# Interface edits in a nanobody against acyl carrier protein

The target was acyl carrier protein from a Gammaproteobacteria bacterium.

Target sequence: MSQQIEDYIVTHIAERRGIAEGEVDRQADMFENGYIDSLAVFNMILLLEERFGVRLTEQTLVDPSIYTVHGLAATIGRQIAGT

Starting nanobody, numbered sequentially along the chain: QVQLVESGGGLVQAGGSLRLSCAASGYSISNFVMGWYRQAPGKERELVAGINDKGTRTYYADSVKGRFTISRDNAKNTVYLQMNSLKPEDTAVYYCAAERARRGSKTYWGQGTQVTVSS

A model of the two together, with the target as the first chain:
């Protein structure tokens, strides 16, 4: 489940940036690597909530752990498991 | 093309309030995620507030939470930032930003409005 979510996020970033999916570092901070800006992350999170049927809390949205592809996917995976 | 024009900036005393407006033209903002960024001298531009296309989801940076409120009026094609309990560290140029909801790949930016908070 978390891997499927990771792959979805990677595909989104790769399409947005015009780069190959293999060039997306799943463990790196998405902002520091220039993959995405803050409004685009907010927009992507809204897309993911709709796609996977979850709602991230305000506390979760400010947690630095979601700043990586891996961390965001793990967070969404936990929410799916808790529904 | 979406054009964004900010207004409402100015000089205000610490503890005061300002309301910024962002009037959009060219497109209806009803399908756009909207945000307010700020950039202080010598600092990186940061997102301080965001709001989804329906107005049902918001984001706030920790530094402004509880003091700033983002809102939208799709009928007036306008987004607002209510800034209360202003501090000198809120001094910055404030920018309105828009991105099409869901599949947006381009961010549209306003020209910015200066907010200066004196002690």
């Amino acid at each position: 489940m978390s891997q499927q979510i990771e792959d979805y996020i990677v595909t989104h970033i790769a399409e947005r940036r015009g780069i190959a999916e293999g060039e997306v570092d799943r463990q790196a901070d998405m902002f520091e690597n220039g993959y995405i800006d803050s409004l685009a992350v907010f927009n992507m999170i809204l897309l993911l909530e709709e796609r996977f049927g979850v709602r991230l809390t305000e506390q979760t949205l400010v947690d630095p752990s979601i700043y990586t592809v891996h961390g965001l996917a793990a967070t969404i995976g936990r929410q799916i498991a808790g529904t | 093309q979406v054009q964004l024009v900010e207004s409402g900036g100015g000089l205000v005393q610490a503890g005061g309030s300002l309301r910024l407006s962002c009037a959009a033209s060219g497109y209806s903002i009803s399908n756009f995620v909207m945000g307010w960024y700020r950039q202080a001298p010598g600092k990186e531009r940061e997102l301080v507030a965001g709001i989804n296309d329906k107005g049902t989801r918001t984001y706030y940076a920790d530094s402004v939470k509880g003091r700033f409120t983002i809102s939208r009026d799709n009928a007036k094609n306008t987004v607002y930032l209510q800034m209360n309990s202003l501090k000198p560290e809120d001094t910055a140029v404030y920018y309105c930003a828009a991105e099409r909801a869901r599949r947006g790949s381009k961010t549209y930016w306003g020209q910015g409005t200066q907010v200066t908070v004196s002690s």

All structures and binding effects were computed predictions, and experiments might show otherwise.

## Gln57 and Val97

Glutamine in place of Arg57, with valine in place of Ala97, weakened predicted binding. In CDR2, Arg57 had formed a salt bridge with target Glu49, hydrogen-bonded to the Leu56 backbone and rested against Leu46 and Arg55. In CDR3, Ala97 had only grazed target Leu39. The candidate could not be placed reliably, so its contacts were unknown.

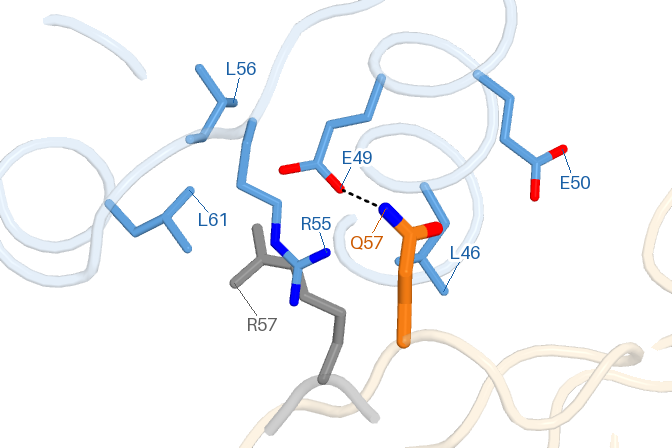
Glutamine (orange) in place of Arg57 (gray), with target residues, including Glu49 and Leu56, in blue. Only one of the repeated predictions is pictured each time, with dashes for its possible hydrogen bonds; a bond that most other predictions lack is treated as absent in the text.

## Ser52 and Val57

With serine in place of Asn52 and valine in place of Arg57, predicted affinity decreased relative to the parent sequence. Asn52 had lightly touched target Phe42 and Leu46. No dependable complex emerged, but valine could not have supplied arginine's salt bridge.

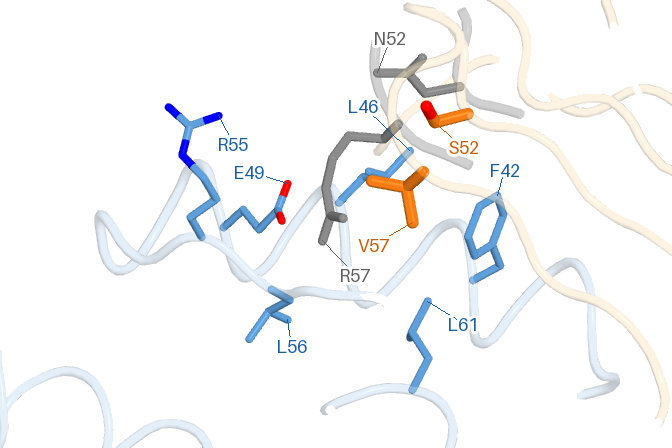
Serine in place of Asn52 and valine in place of Arg57, with target Phe42, Leu46 and Glu49.

## Leu29 and Glu102

Modelled binding moved neither up nor down with leucine in place of Ile29 and glutamate in place of Arg102. Position 29, in CDR1, made no lasting contact either way. Position 102, in CDR3, lost its salt bridge to target Glu50, its backbone hydrogen bond to Asn43 and most contact with Leu47. Those contacts were apparently dispensable, or offset by a new hydrogen bond from binder Tyr37 to the target's Ser38 backbone. Neither edit was kept.

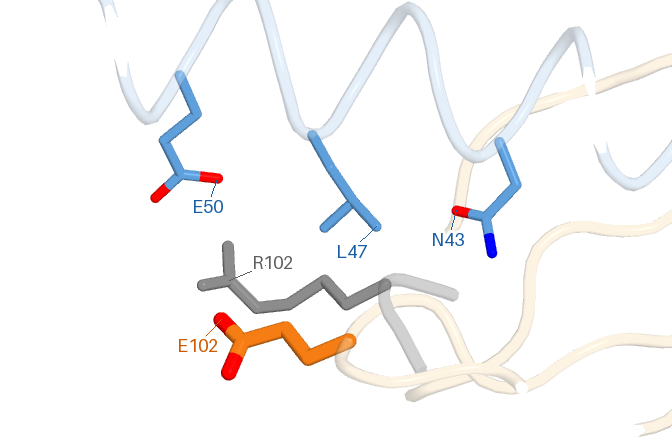
Glutamate in place of Arg102, with target Asn43, Leu47 and Glu50.

## Trp50 and Phe57

The predicted affinity of the candidate with tryptophan in place of Gly50 and phenylalanine in place of Arg57 decreased. Its placement was uncertain. Gly50 had skimmed target Phe42, so tryptophan may have crowded that site, although losing Arg57 could have sufficed.

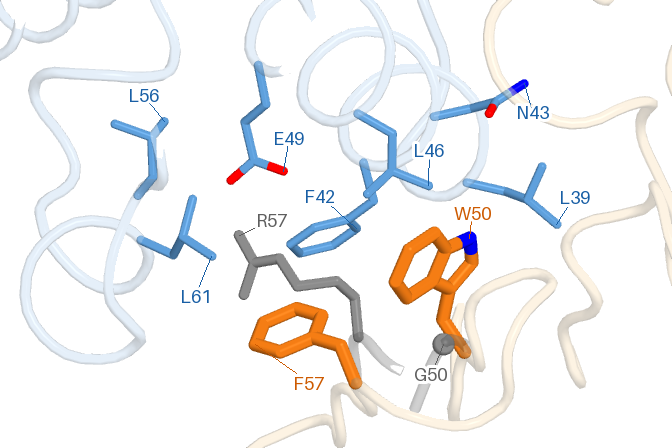
Tryptophan in place of Gly50 and phenylalanine in place of Arg57, with target Phe42, Leu46 and Glu49.

## Asp56 and Asp99

For aspartate in place of both Thr56 and Glu99, the prediction was improved binding. Position 56 still only brushed target Arg55. In CDR3, Asp99 kept the salt bridge to target Arg16 and the hydrogen bond to Asn43, while withdrawing from Ala40 and the like-charged Asp37.

Binder Tyr37 gained packing and a hydrogen bond with target Ser38, and binder Tyr59 reached target Leu61, although binder Lys65 lost packing against target Glu58. The shorter acid may have seated the nanobody better. Both edits entered the parent sequence.

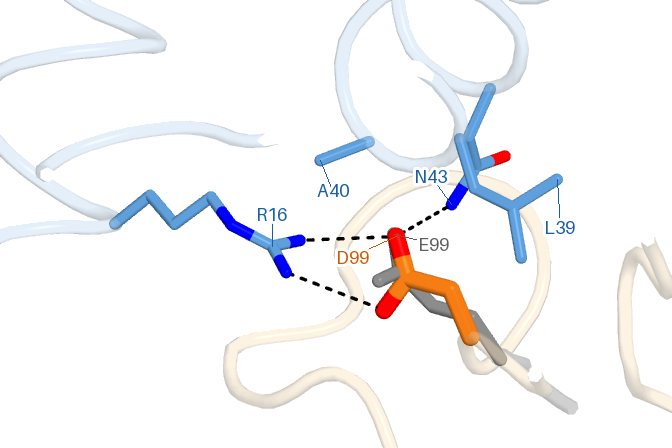
Aspartate in place of Glu99, with target Arg16, Ala40 and Asn43.

## His34 and His103

Histidine in place of both Met34 and Arg103 improved predicted binding. Position 34 remained marginal to target Leu39, while position 103 traded a salt bridge with target Glu15 for packing against Leu47. Binder Arg102 also settled against that leucine, and binder Val33 left target Phe42. Covering the hydrophobic Leu47 plausibly helped, though neither edit was tested alone. Both were carried forward.

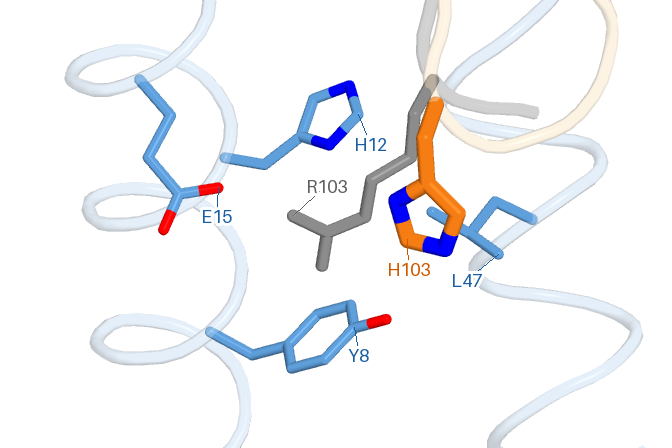
Histidine in place of Arg103, with target Glu15 and Leu47.

## Glu99 and Arg103

With glutamate in place of Asp99 and arginine in place of His103, computed affinity fell far below that of the parent sequence. Glu99 still bonded to target Arg16 and Asn43, but Arg103 scarcely reached Leu47. Despite new packing on target Phe42 and Leu46, the binder lost its hydrogen bond to Ser38 and its contacts with Leu61 and Val62, suggesting a shifted fit.

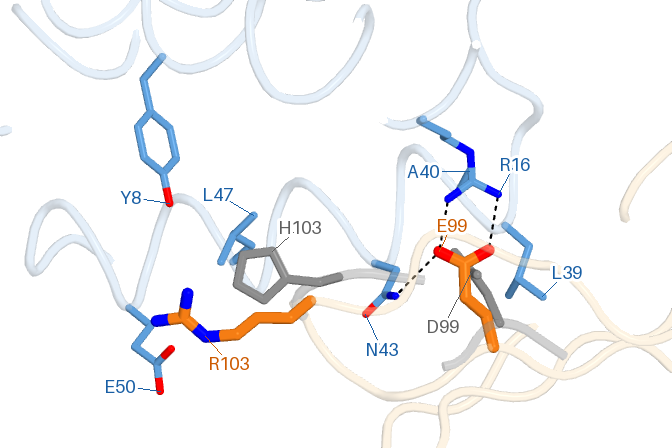
Glutamate in place of Asp99 and arginine in place of His103, with target Arg16, Asn43 and Leu47.

## Trp57 and Tyr103

Modelled binding moved sharply downward with tryptophan in place of Arg57 and tyrosine in place of His103. No trustworthy arrangement was found. Tryptophan lacked the charge to pair with target Glu49, and whether tyrosine could cover target Leu47 remained unresolved.

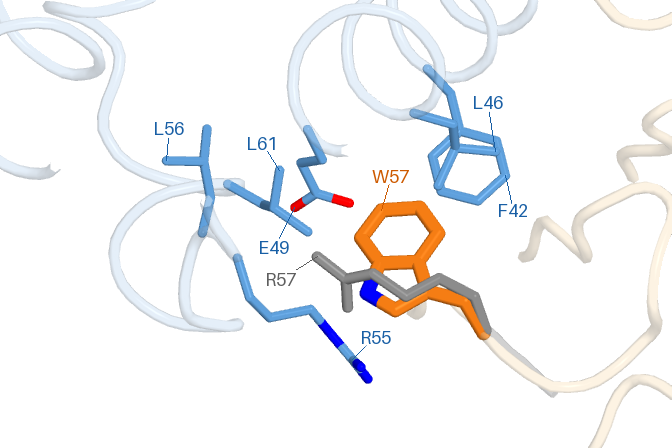
Tryptophan in place of Arg57, overlaid on the parent sequence's pose, with target Leu46, Glu49 and Arg55.

## Asn102 and Met104

The candidate with asparagine in place of Arg102 and methionine in place of Gly104 had greatly decreased predicted affinity. Asn102 retained packing on target Leu47 but lost the bonds to Asn43 and Glu50. Met104 kept the backbone hydrogen bond to target Arg16 and added packing against His12, Ala40, Asn43, Met44 and Leu47. Contacts with target Leu61 and Val62 disappeared, so the added bulk may have displaced the binder.

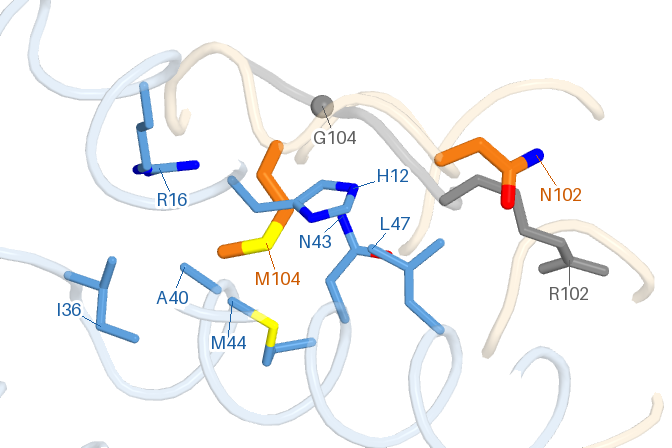
Asparagine in place of Arg102 and methionine in place of Gly104, with target Arg16, Met44 and Leu47.

## Glu99 and Tyr106

For glutamate in place of Asp99 and tyrosine in place of Lys106, the prediction was much poorer binding. Position 106 stayed peripheral to target Arg16. Glu99 preserved its polar bonds and touched target Ala40, but contacts with target Ser38 and Leu61 were again lost, pointing toward the longer acid.

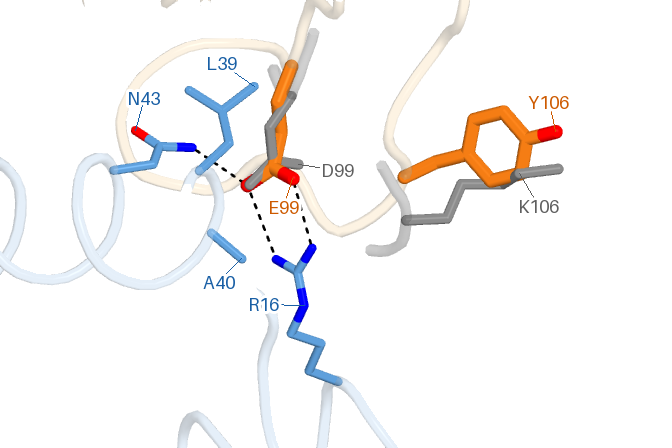
Glutamate in place of Asp99 and tyrosine in place of Lys106, with target Arg16, Ala40 and Asn43.

## Gln57 and Asp105

Glutamine in place of Arg57, with aspartate in place of Ser105, greatly weakened predicted binding. Gln57 retained only the packing on target Leu46, and the binder also released target Leu61 and Val62. Position 105 hardly touched target Arg16 before or after, making arginine's lost bonds to Glu49 and Leu56 the likelier cause.

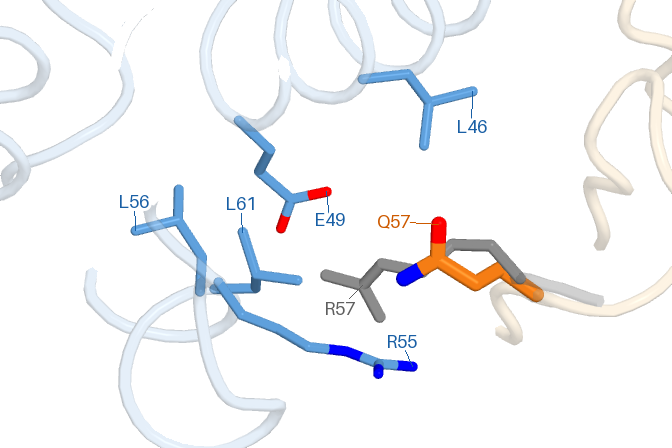
Glutamine in place of Arg57, with target Leu46, Glu49 and Leu56.

## Lys105 and Thr106

With lysine in place of Ser105 and threonine in place of Lys106, predicted affinity increased relative to the parent sequence. Both CDR3 positions still grazed target Arg16, and Lys105 now also brushed Glu15. Charge attraction was possible, but these faint contacts did not explain the gain. Both edits were retained.

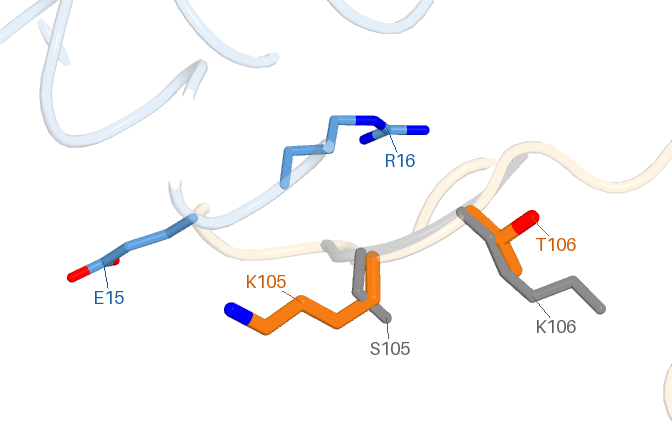
Lysine in place of Ser105 and threonine in place of Lys106, with target Glu15 and Arg16.

## Glu99 and Gly105

Modelled binding moved steeply downward with glutamate in place of Asp99 and glycine in place of Lys105. Gly105 gained a backbone hydrogen bond to target Arg16. Glu99 kept its salt bridge but shifted from target Leu39 to Ala40, lost the Asn43 bond and approached the negative Asp37. As with every return to glutamate, the hydrogen bond to target Ser38 and the packing on Leu61 vanished.

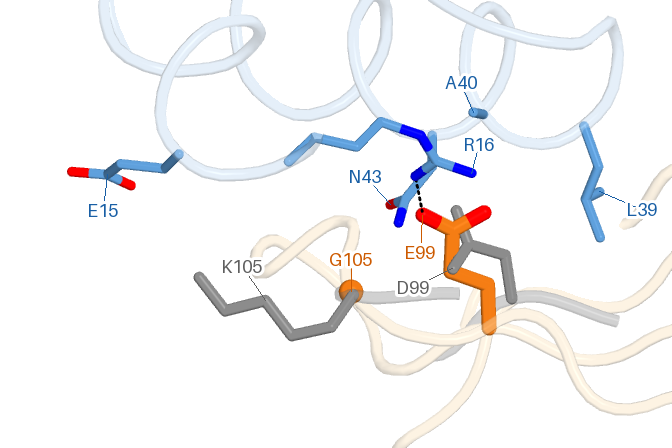
Glutamate in place of Asp99 and glycine in place of Lys105, with target Arg16, Ala40 and Asn43.

## Val35 and Gln100

The computed affinity of the candidate with valine in place of Gly35 and glutamine in place of Arg100 decreased greatly. Gly35 had lain at the edge of target Leu39, and the Arg100 backbone had hydrogen-bonded to target Asn43. Valine may have crowded the leucine, but without a reliable structure the cause stayed open.

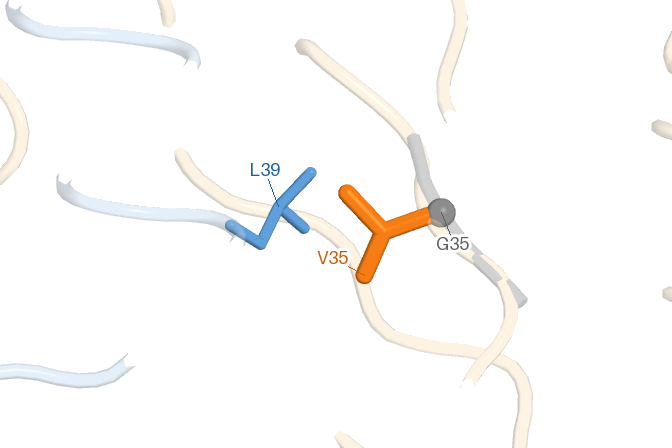
Valine in place of Gly35, overlaid on the parent sequence's pose, with target Leu39.

## Arg104 and Arg107

For arginine in place of both Gly104 and Thr107, the prediction was a large deterioration in binding. Arg104 formed a salt bridge with target Glu15. Arg107 formed another with target Asp37, but gave up threonine's hydrogen bonds to Arg16 and Asp37 and brought like charge near Arg16. Binder Tyr37 also left target Ser38, and binder Arg57 left target Leu46. Bulk and repulsion may have outweighed the new charge pairs.

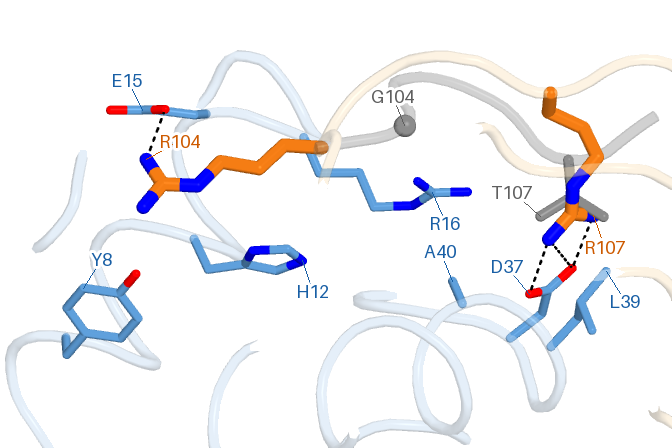
Arginine in place of Gly104 and Thr107, with target Glu15, Arg16 and Asp37.

## Gln102 and Val104

Glutamine in place of Arg102, with valine in place of Gly104, severely weakened predicted binding. Gln102 exchanged the salt bridge to target Glu50 for a hydrogen bond and released Asn43. Val104 pressed against target Ala40, Asn43 and Met44, while the backbone bond to Arg16 passed to binder Lys105. Contacts with target Leu61 and Val62 were lost, again suggesting that a side chain at 104 disturbed the fit.

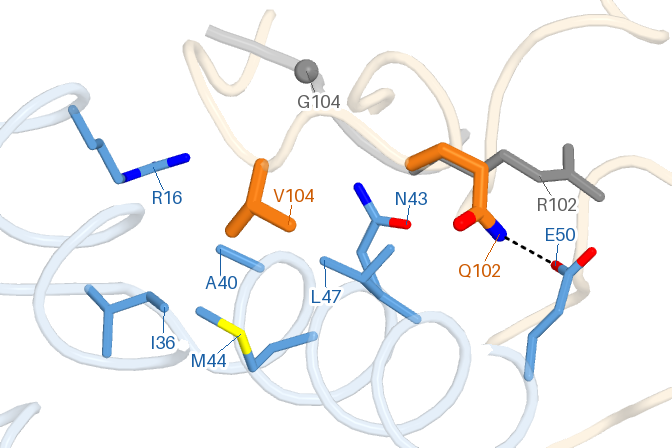
Glutamine in place of Arg102 and valine in place of Gly104, with target Ala40, Met44 and Glu50.

## The resulting design and the target's preferences

The best design carried His34, Asp56, Asp99, His103, Lys105 and Thr106. It was predicted to bind far better than the starting nanobody, through a confidently modelled interface.

Final sequence: QVQLVESGGGLVQAGGSLRLSCAASGYSISNFVHGWYRQAPGKERELVAGINDKGDRTYYADSVKGRFTISRDNAKNTVYLQMNSLKPEDTAVYYCAADRARHGKTTYWGQGTQVTVSS

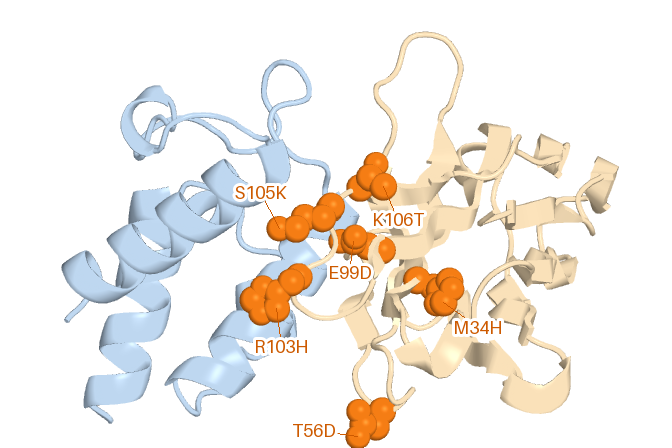
The final complex, with the target pale blue, the binder pale orange and changed side chains as orange spheres.

Because edits came in pairs, individual preferences were inferred. The predictions favored arginine at binder position 57, reaching target Glu49 and Leu56, and the short acid aspartate at 99, linking target Arg16 and Asn43. They also favored glycine at 104 and, less certainly, histidine at 103 against target Leu47, lysine at 105 near Glu15 and threonine at 107 between Arg16 and Asp37. Two unedited aromatics supported the interface: Tyr37 on target Ser38 and Leu39, and Tyr59 on target Phe42 and Leu61.

The predictions argued against neutral residues at binder position 57, glutamate at 99, side chains at 104 and possibly bulk at 35 and 50. Added local contacts generally failed to raise predicted affinity when those with target Ser38, Leu61 or Val62 were lost.